The starting design is a 117-residue nanobody modelled against a putative pterin-4-alpha-carbinolamine dehydratase from Litorimonas taeanensis.

Target sequence: METLNPKDVAQDLDGWTGGDDFITKVFRFDDFAQAFGWMTQIAIIADKMDHHPEWFNVYNRVDVTLTTHDAGGVTEKDVTLAKAMEKAAT

Starting nanobody: EVQLVESGGGLVQPGGSLRLSCVGSGRIFSINLNGWYRQAPGQEPEFLARILLSGYTNYADSVKGRFTISRDLAKSTVYLQMDYLKPEDTAVYYCNAYFVETQTPAWGQGTQVTVSS

Structure prediction before any mutation:
Amino acid sequence: METLNPKDVAQDLDGWTGGDDFITKVFRFDDFAQAFGWMTQIAIIADKMDHHPEWFNVYNRVDVTLTTHDAGGVTEKDVTLAKAMEKAAT
Amino acid sequence: EVQLVESGGGLVQPGGSLRLSCVGSGRIFSINLNGWYRQAPGQEPEFLARILLSGYTNYADSVKGRFTISRDLAKSTVYLQMDYLKPEDTAVYYCNAYFVETQTPAWGQGTQVTVSS
Repeated sequence: METLNPKDVAQDLDGWTGGDDFITKVFRFDDFAQAFGWMTQIAIIADKMDHHPEWFNVYNRVDVTLTTHDAGGVTEKDVTLAKAMEKAAT
Repeated sequence: EVQLVESGGGLVQPGGSLRLSCVGSGRIFSINLNGWYRQAPGQEPEFLARILLSGYTNYADSVKGRFTISRDLAKSTVYLQMDYLKPEDTAVYYCNAYFVETQTPAWGQGTQVTVSS
């Protein structure tokens, strides 16, 4: 599986930061129900992809880290999931 | 303020092993992404390994199979076990912590590893 440059990937996504082997973004919502609702939508997509985020939620905030463990870095799976996260948050 | 202190570097013969330690302040490693990097003179820093909050690990191809990252959260310590060392592994090794909430890194001062006969 081909790895991508995380900084290049993050340049095309609003609010994402690229490390060396991951991309990250902090999502904020109006309240917990909206944050958790968003997480539920993403969970369905992630399950179908068999590719899941590492994330942490407190109230209206969701901290997201995306990476592909088998590849040791960022792949198209991470980009696809990040785009789904952005689409669901608008 | 975040403090990271590396130790365990030194001189080792080719084929040998070293274990690096990175001690962090407080419970730093339970809330961030932890990694190891190295930098040889005149070169850009090279990513080596990361351990995620879940415990899953990423490795650069150059060290996969030879280096192992691990952690002991109770001791606020992250380790890098380095086996089958080669002269090309000679560098200053840095511990890194990345805080997703603030999207900021923290670095240690580094520890020198020299692989030479």

Residues are numbered sequentially along each chain, not by an antibody scheme. All structures and outcomes here are model predictions, and none has been checked by experiment.

The nanobody gathers around the target's D20, D21 and F22 loop. Its framework residues Y37 and F47 meet the acidic pair, while L33, R50 and Y98 touch F22. CDR2 extends to the target's E54, T67 and H69, and CDR3 lies across strands bearing T24, R61 and D63. Every mutation is in the nanobody, and each variant is compared with its parent, the best design so far.

Do L52R in CDR2 and V100I in CDR3 leave predicted binding unchanged?

Result: No, it goes down. In the parent, L52 rests against the target's E54 and H69, and V100 against T24 and D63. The variant has no reliable pose. A long, charged arginine or a bulkier isoleucine may fit poorly, but their effects cannot be separated.

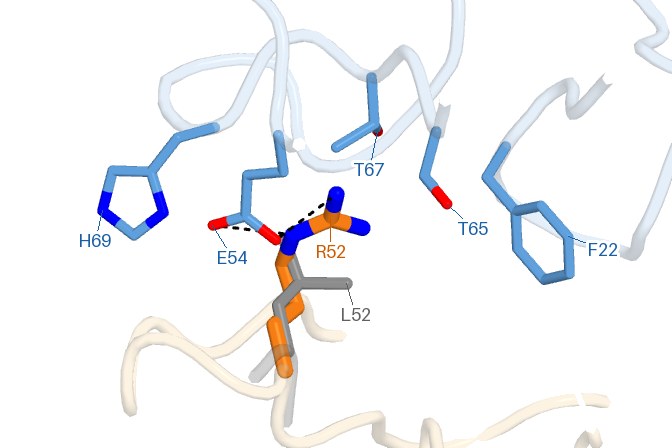
L52R near target F22, E54, T65, T67 and H69, with the old side chain gray, the new one orange and target residues blue. Dashes in these pictures mark polar contacts in a single prediction; the description keeps to bonds found in a majority of the models.

Would I regret ordering R50S in CDR2, going by predicted binding?

Result: Probably, as it gets far worse. R50 forms a salt bridge with the target's D21 and lies against F22. Serine has neither the charge nor the reach for this, which may be why the variant cannot be placed with confidence.

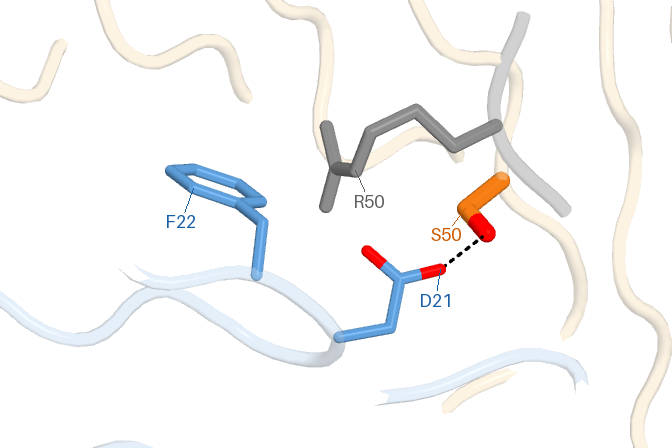
R50S beside target D21 and F22.

Is Y56S in CDR2 expected to harm or help the complex?

Result: Neither; it is roughly neutral. The tyrosine leans on the target's H69, whereas serine only grazes H69 and E54. The ring appears dispensable, and the starting design remains the parent.

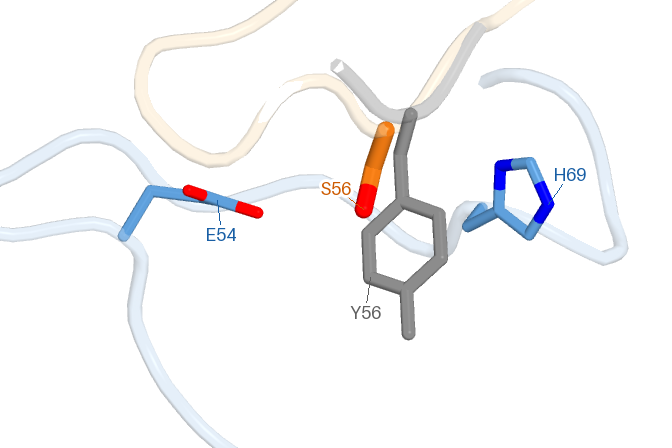
Y56S beside target E54 and H69.

Does modelled binding stay the same with L33V in CDR1 and L53F in CDR2?

Result: No, it falls sharply. L33 sits against the target's F22, while L53 hardly reaches E54. No dependable pose emerges for the variant. The shorter valine could lose its hold on F22, or the phenylalanine could crowd its surroundings, but neither is tried alone.

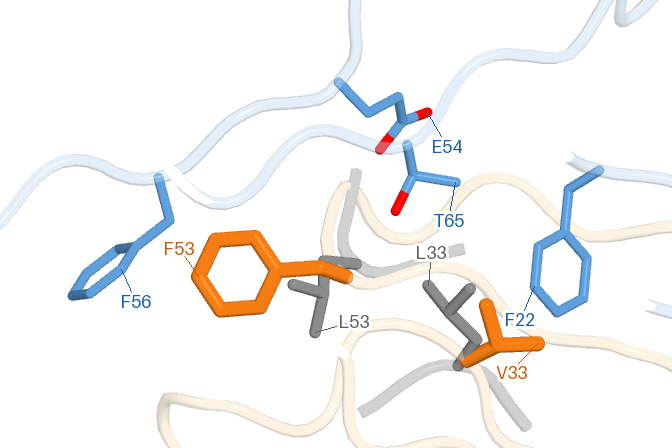
L33V and L53F with target F22, E54, F56 and T65.

Is E101A in CDR3 an order I would regret, on predicted binding?

Result: No, it improves binding in the model. E101 forms a salt bridge with the target's R61, and alanine merely brushes V26, R61 and D63. Lost contacts do not explain a gain, though an exposed salt bridge can be worth little, and removing a negative charge near D63 may help. E101A is carried forward.

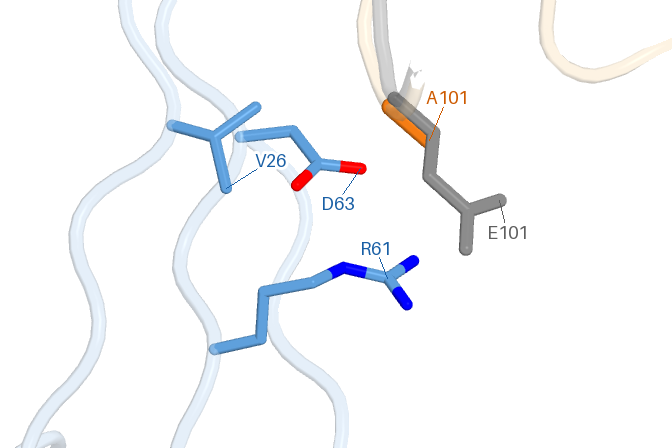
E101A near target V26, R61 and D63.

Is Y98H in CDR3 predicted to be harmful or helpful?

Result: Harmful. Both rings touch the target's F22. Elsewhere, nanobody L33 gains the target's T65, N58 gains a hydrogen bond to H69, and Q103 switches its bond from the backbone of T24 to the side chain. These shifts show no obvious cost, but the smaller, more polar histidine may cover F22 less well.

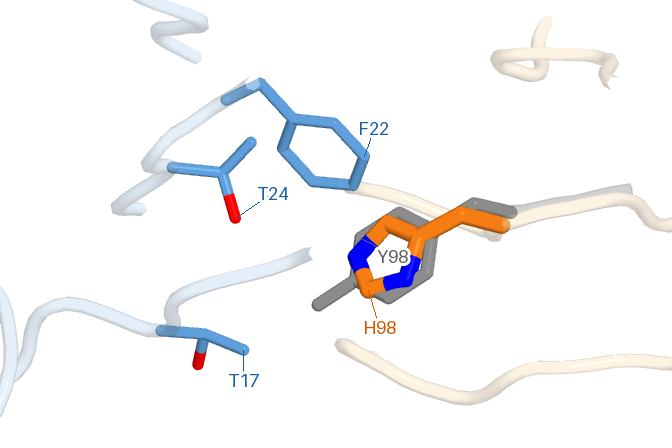
Y98H with target T17, F22 and T24.

Does L52I leave computed binding where it was?

Result: No, it drops steeply. Isoleucine meets the target's E54 and H69 just as leucine does. Nanobody N58 trades its hydrogen bond to T67 for one to the backbone of G72, while L33 and Q103 add packing. The contacts hardly account for so large a loss, though branching close to the backbone may suit this site poorly.

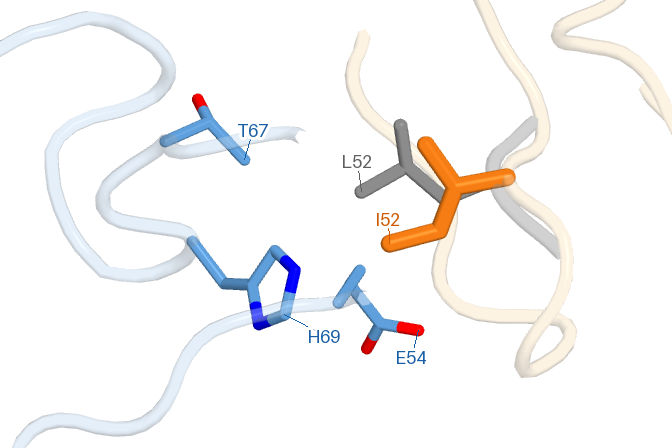
L52I with target E54, T67 and H69.

Judging by the prediction, would I regret ordering R50F with Y98N?

Result: Probably; binding is expected to be far weaker. The pair removes the salt bridge to the target's D21 and replaces two side chains that touch F22, leaving no trustworthy pose. Both positions have already suffered from single mutations, so either could be responsible.

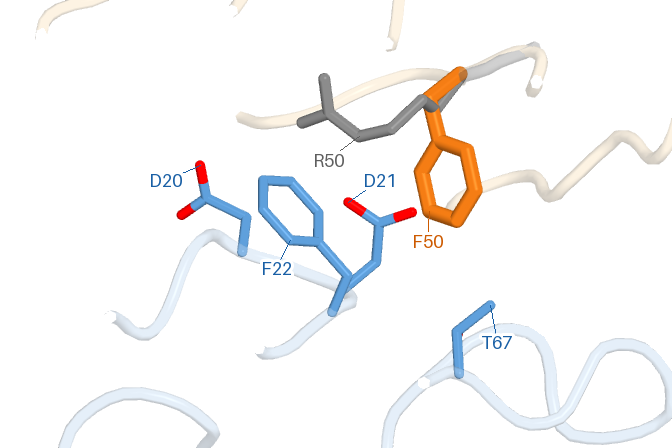
R50F near target D20, D21, F22 and T67, with the variant superimposed on the earlier design's pose.

Does N58R in CDR2 harm or help the modelled complex?

Result: Neither, to any clear degree. N58 hydrogen-bonds to the target's D21 and T67 and touches G72. Arginine retains those partners, bonding to the backbone of D21 and adding a salt bridge to its side chain. However, nanobody F47 loses contact with D20 and D21, which may offset this and smaller gains elsewhere. The parent stays.

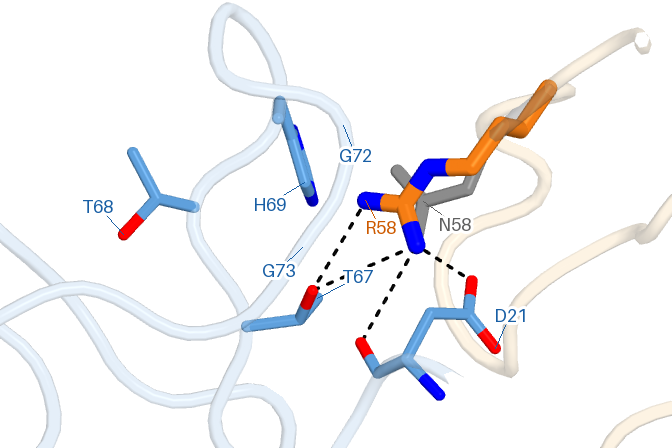
N58R among target D21, T67, T68, H69, G72 and G73.

Is predicted binding unchanged by Y56R?

Result: No, it goes up. Arginine lies against the target's H69 as tyrosine does, so the contacts offer no clear reason. Since serine is neutral here, the benefit may come from positive charge near an acidic surface that includes E54, although no salt bridge appears. Y56R joins E101A in the parent.

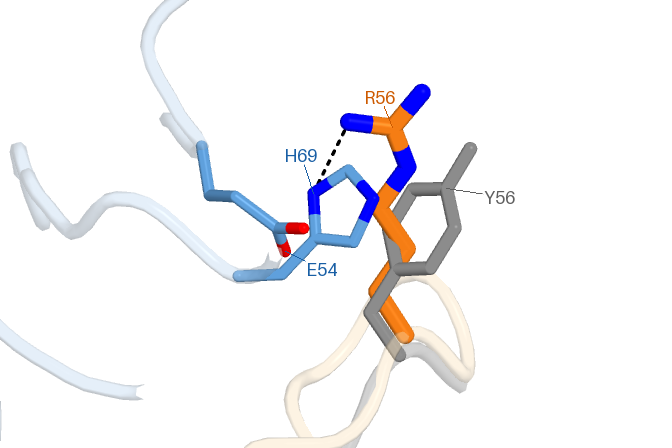
Y56R beside target E54 and H69.

Would S54Y in CDR2 be a regrettable order, as far as predicted binding goes?

Result: Probably, since it gets worse. The nanobody's S54 hydrogen-bonds to the target's E54 through both backbone and side chain. Tyrosine packs against E54 instead and bonds to the backbone of W55. That seems a poor exchange for a small polar residue that suits the carboxylate.

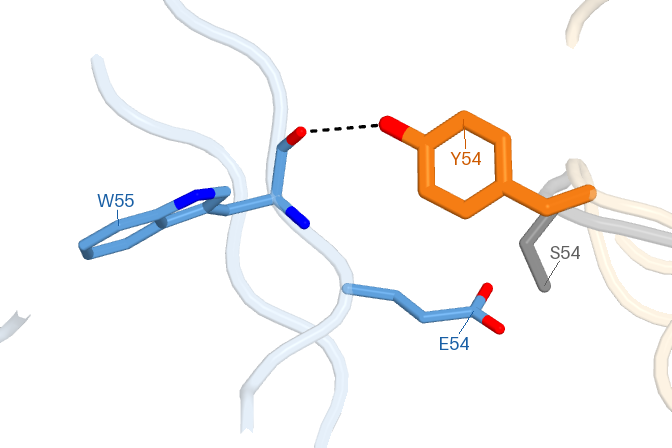
Nanobody S54Y beside target E54 and W55.

Are L52F and L53M together expected to harm or help the complex?

Result: They help greatly. In this parent, L52 touches the target's E54 and T67. Phenylalanine keeps both and also reaches F22, T65 and H69, while nanobody N58 gains a hydrogen bond to H69. M53, like the leucine before it, scarcely meets E54. The contacts suggest that the ring fills space between target residues, but neither mutation is isolated. Both are carried forward.

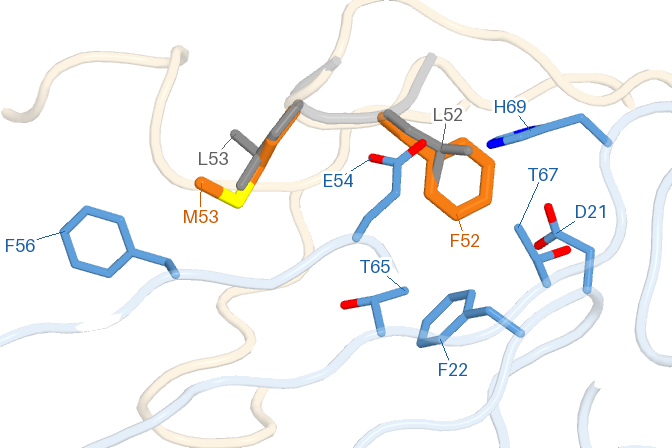
L52F and L53M with target D21, F22, E54, F56, T65, T67 and H69.

Do M53I and N58R leave modelled binding as it is?

Result: No, it declines. I53 gains a backbone hydrogen bond to the target's E54, and R58 adds a salt bridge with D21 while still bonding to T67 and H69. Yet nanobody F47 loses D20 and D21, and F52 loses T65. The lost packing may outweigh the new bonds, though this pair alone cannot assign the cause.

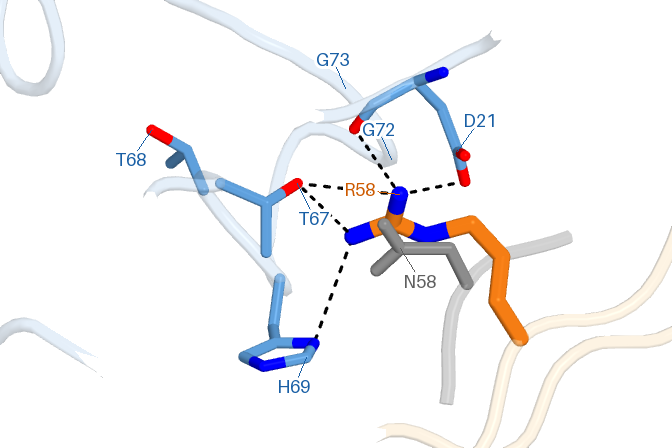
N58R with target D21, T67, T68, H69, G72 and G73.

On computed binding, would I regret ordering N58R with Y98H?

Result: Probably; it becomes far worse. R58 again pairs with the target's D21, and nanobody F47 and F52 lose the same contacts. H98 still touches F22. Y98H is unfavorable alone in an earlier parent, so the two mutations may each carry a cost.

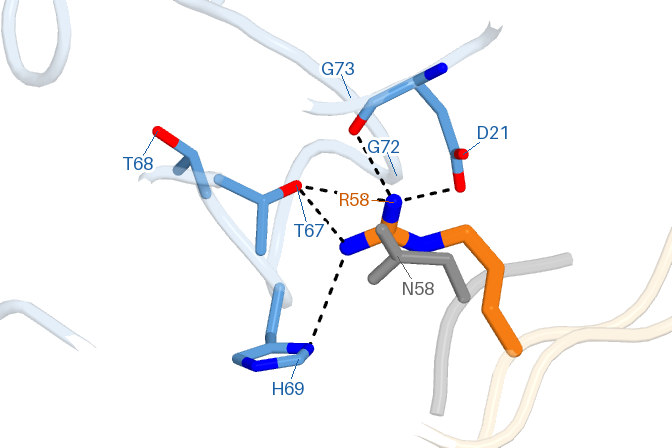
N58R near target D21, T67, T68, H69, G72 and G73.

Is M53I by itself predicted to harm or help?

Result: Neither; it is about neutral. Methionine and isoleucine both only skim the target's E54. Position 53 seems to contribute little directly, which points to N58R as the liability when the two are combined. The parent keeps M53.

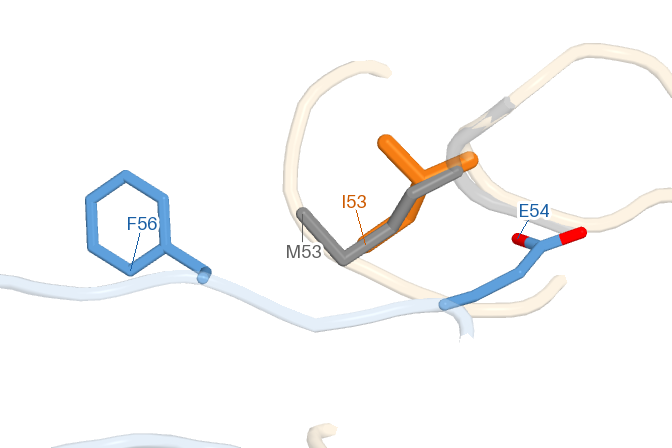
M53I near target E54 and F56.

Does N58R alone leave this parent's predicted binding unchanged?

Result: No, it goes down. The salt bridge with the target's D21 returns, as do the losses of nanobody F47 on D20 and D21 and of F52 on T65. The same mutation is neutral in an earlier parent despite the F47 loss. Arginine may therefore cost more once there is F52 packing to disturb.

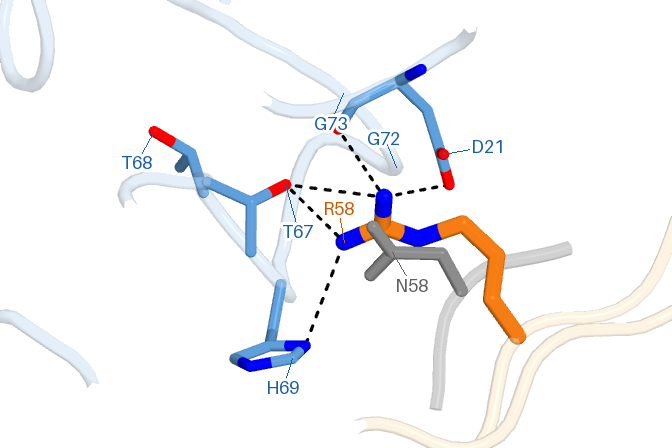
N58R alongside target D21, T67, T68, H69, G72 and G73.

Would I regret ordering L33I with N58H, given the modelled binding?

Result: Not really; it is about the same. I33 keeps the target's F22 and adds T65. H58 preserves hydrogen bonds to D21 and H69 but packs against T67 instead of bonding to it. Nanobody R50 gains a salt bridge with D20 and Y98 a bond to T24, while F47 loses D21. The changes appear to balance, and the parent stays.

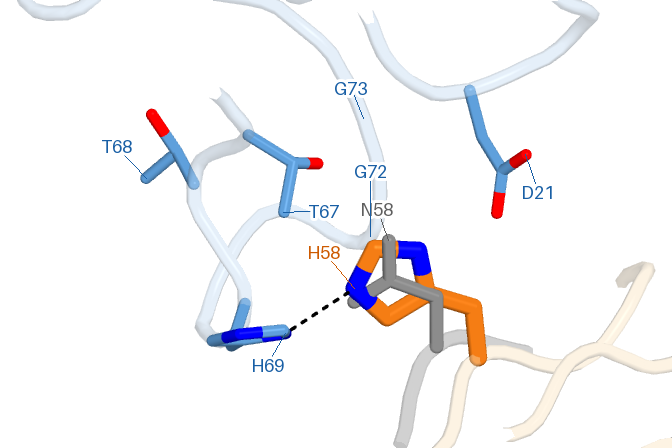
N58H among target D21, T67, T68, H69, G72 and G73.

The best design overall carries L52F, L53M, Y56R and E101A. It has a confidently modelled interface and is predicted to bind far better than the start.

Final nanobody: EVQLVESGGGLVQPGGSLRLSCVGSGRIFSINLNGWYRQAPGQEPEFLARIFMSGRTNYADSVKGRFTISRDLAKSTVYLQMDYLKPEDTAVYYCNAYFVATQTPAWGQGTQVTVSS

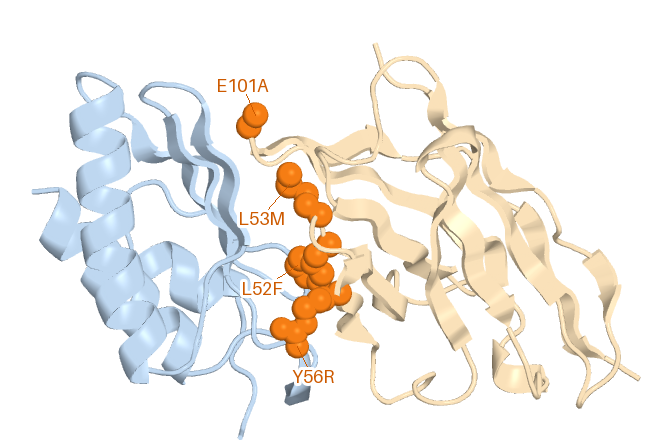
The whole final complex, with the target pale blue, the nanobody pale orange and side chains that differ from the start as orange spheres.

The predictions favor a binder that encloses the target's D20, D21 and F22 loop. Nanobody R50 supplies a long, positive side chain for D21, while Y98 and an aliphatic residue at 33 cover F22. Y37 and F47 meet the acidic pair, and V100 and Q103 hold the region around T24, although none of these four is varied alone.

In CDR2, the models prefer phenylalanine at 52, introduced alongside M53, spanning the target's F22, E54, T65, T67 and H69. They also favor a small hydrogen-bonding serine at 54, arginine at 56 and a compact polar residue at 58. Position 53 accepts methionine or isoleucine, and in CDR3 alanine does better than glutamate at 101.

The predictions argue against replacing R50 or shrinking Y98, and against isoleucine at 52, tyrosine at 54, or arginine at 58 once F52 is present. On this target, an added salt bridge does not appear to be worth disturbing the packing around it.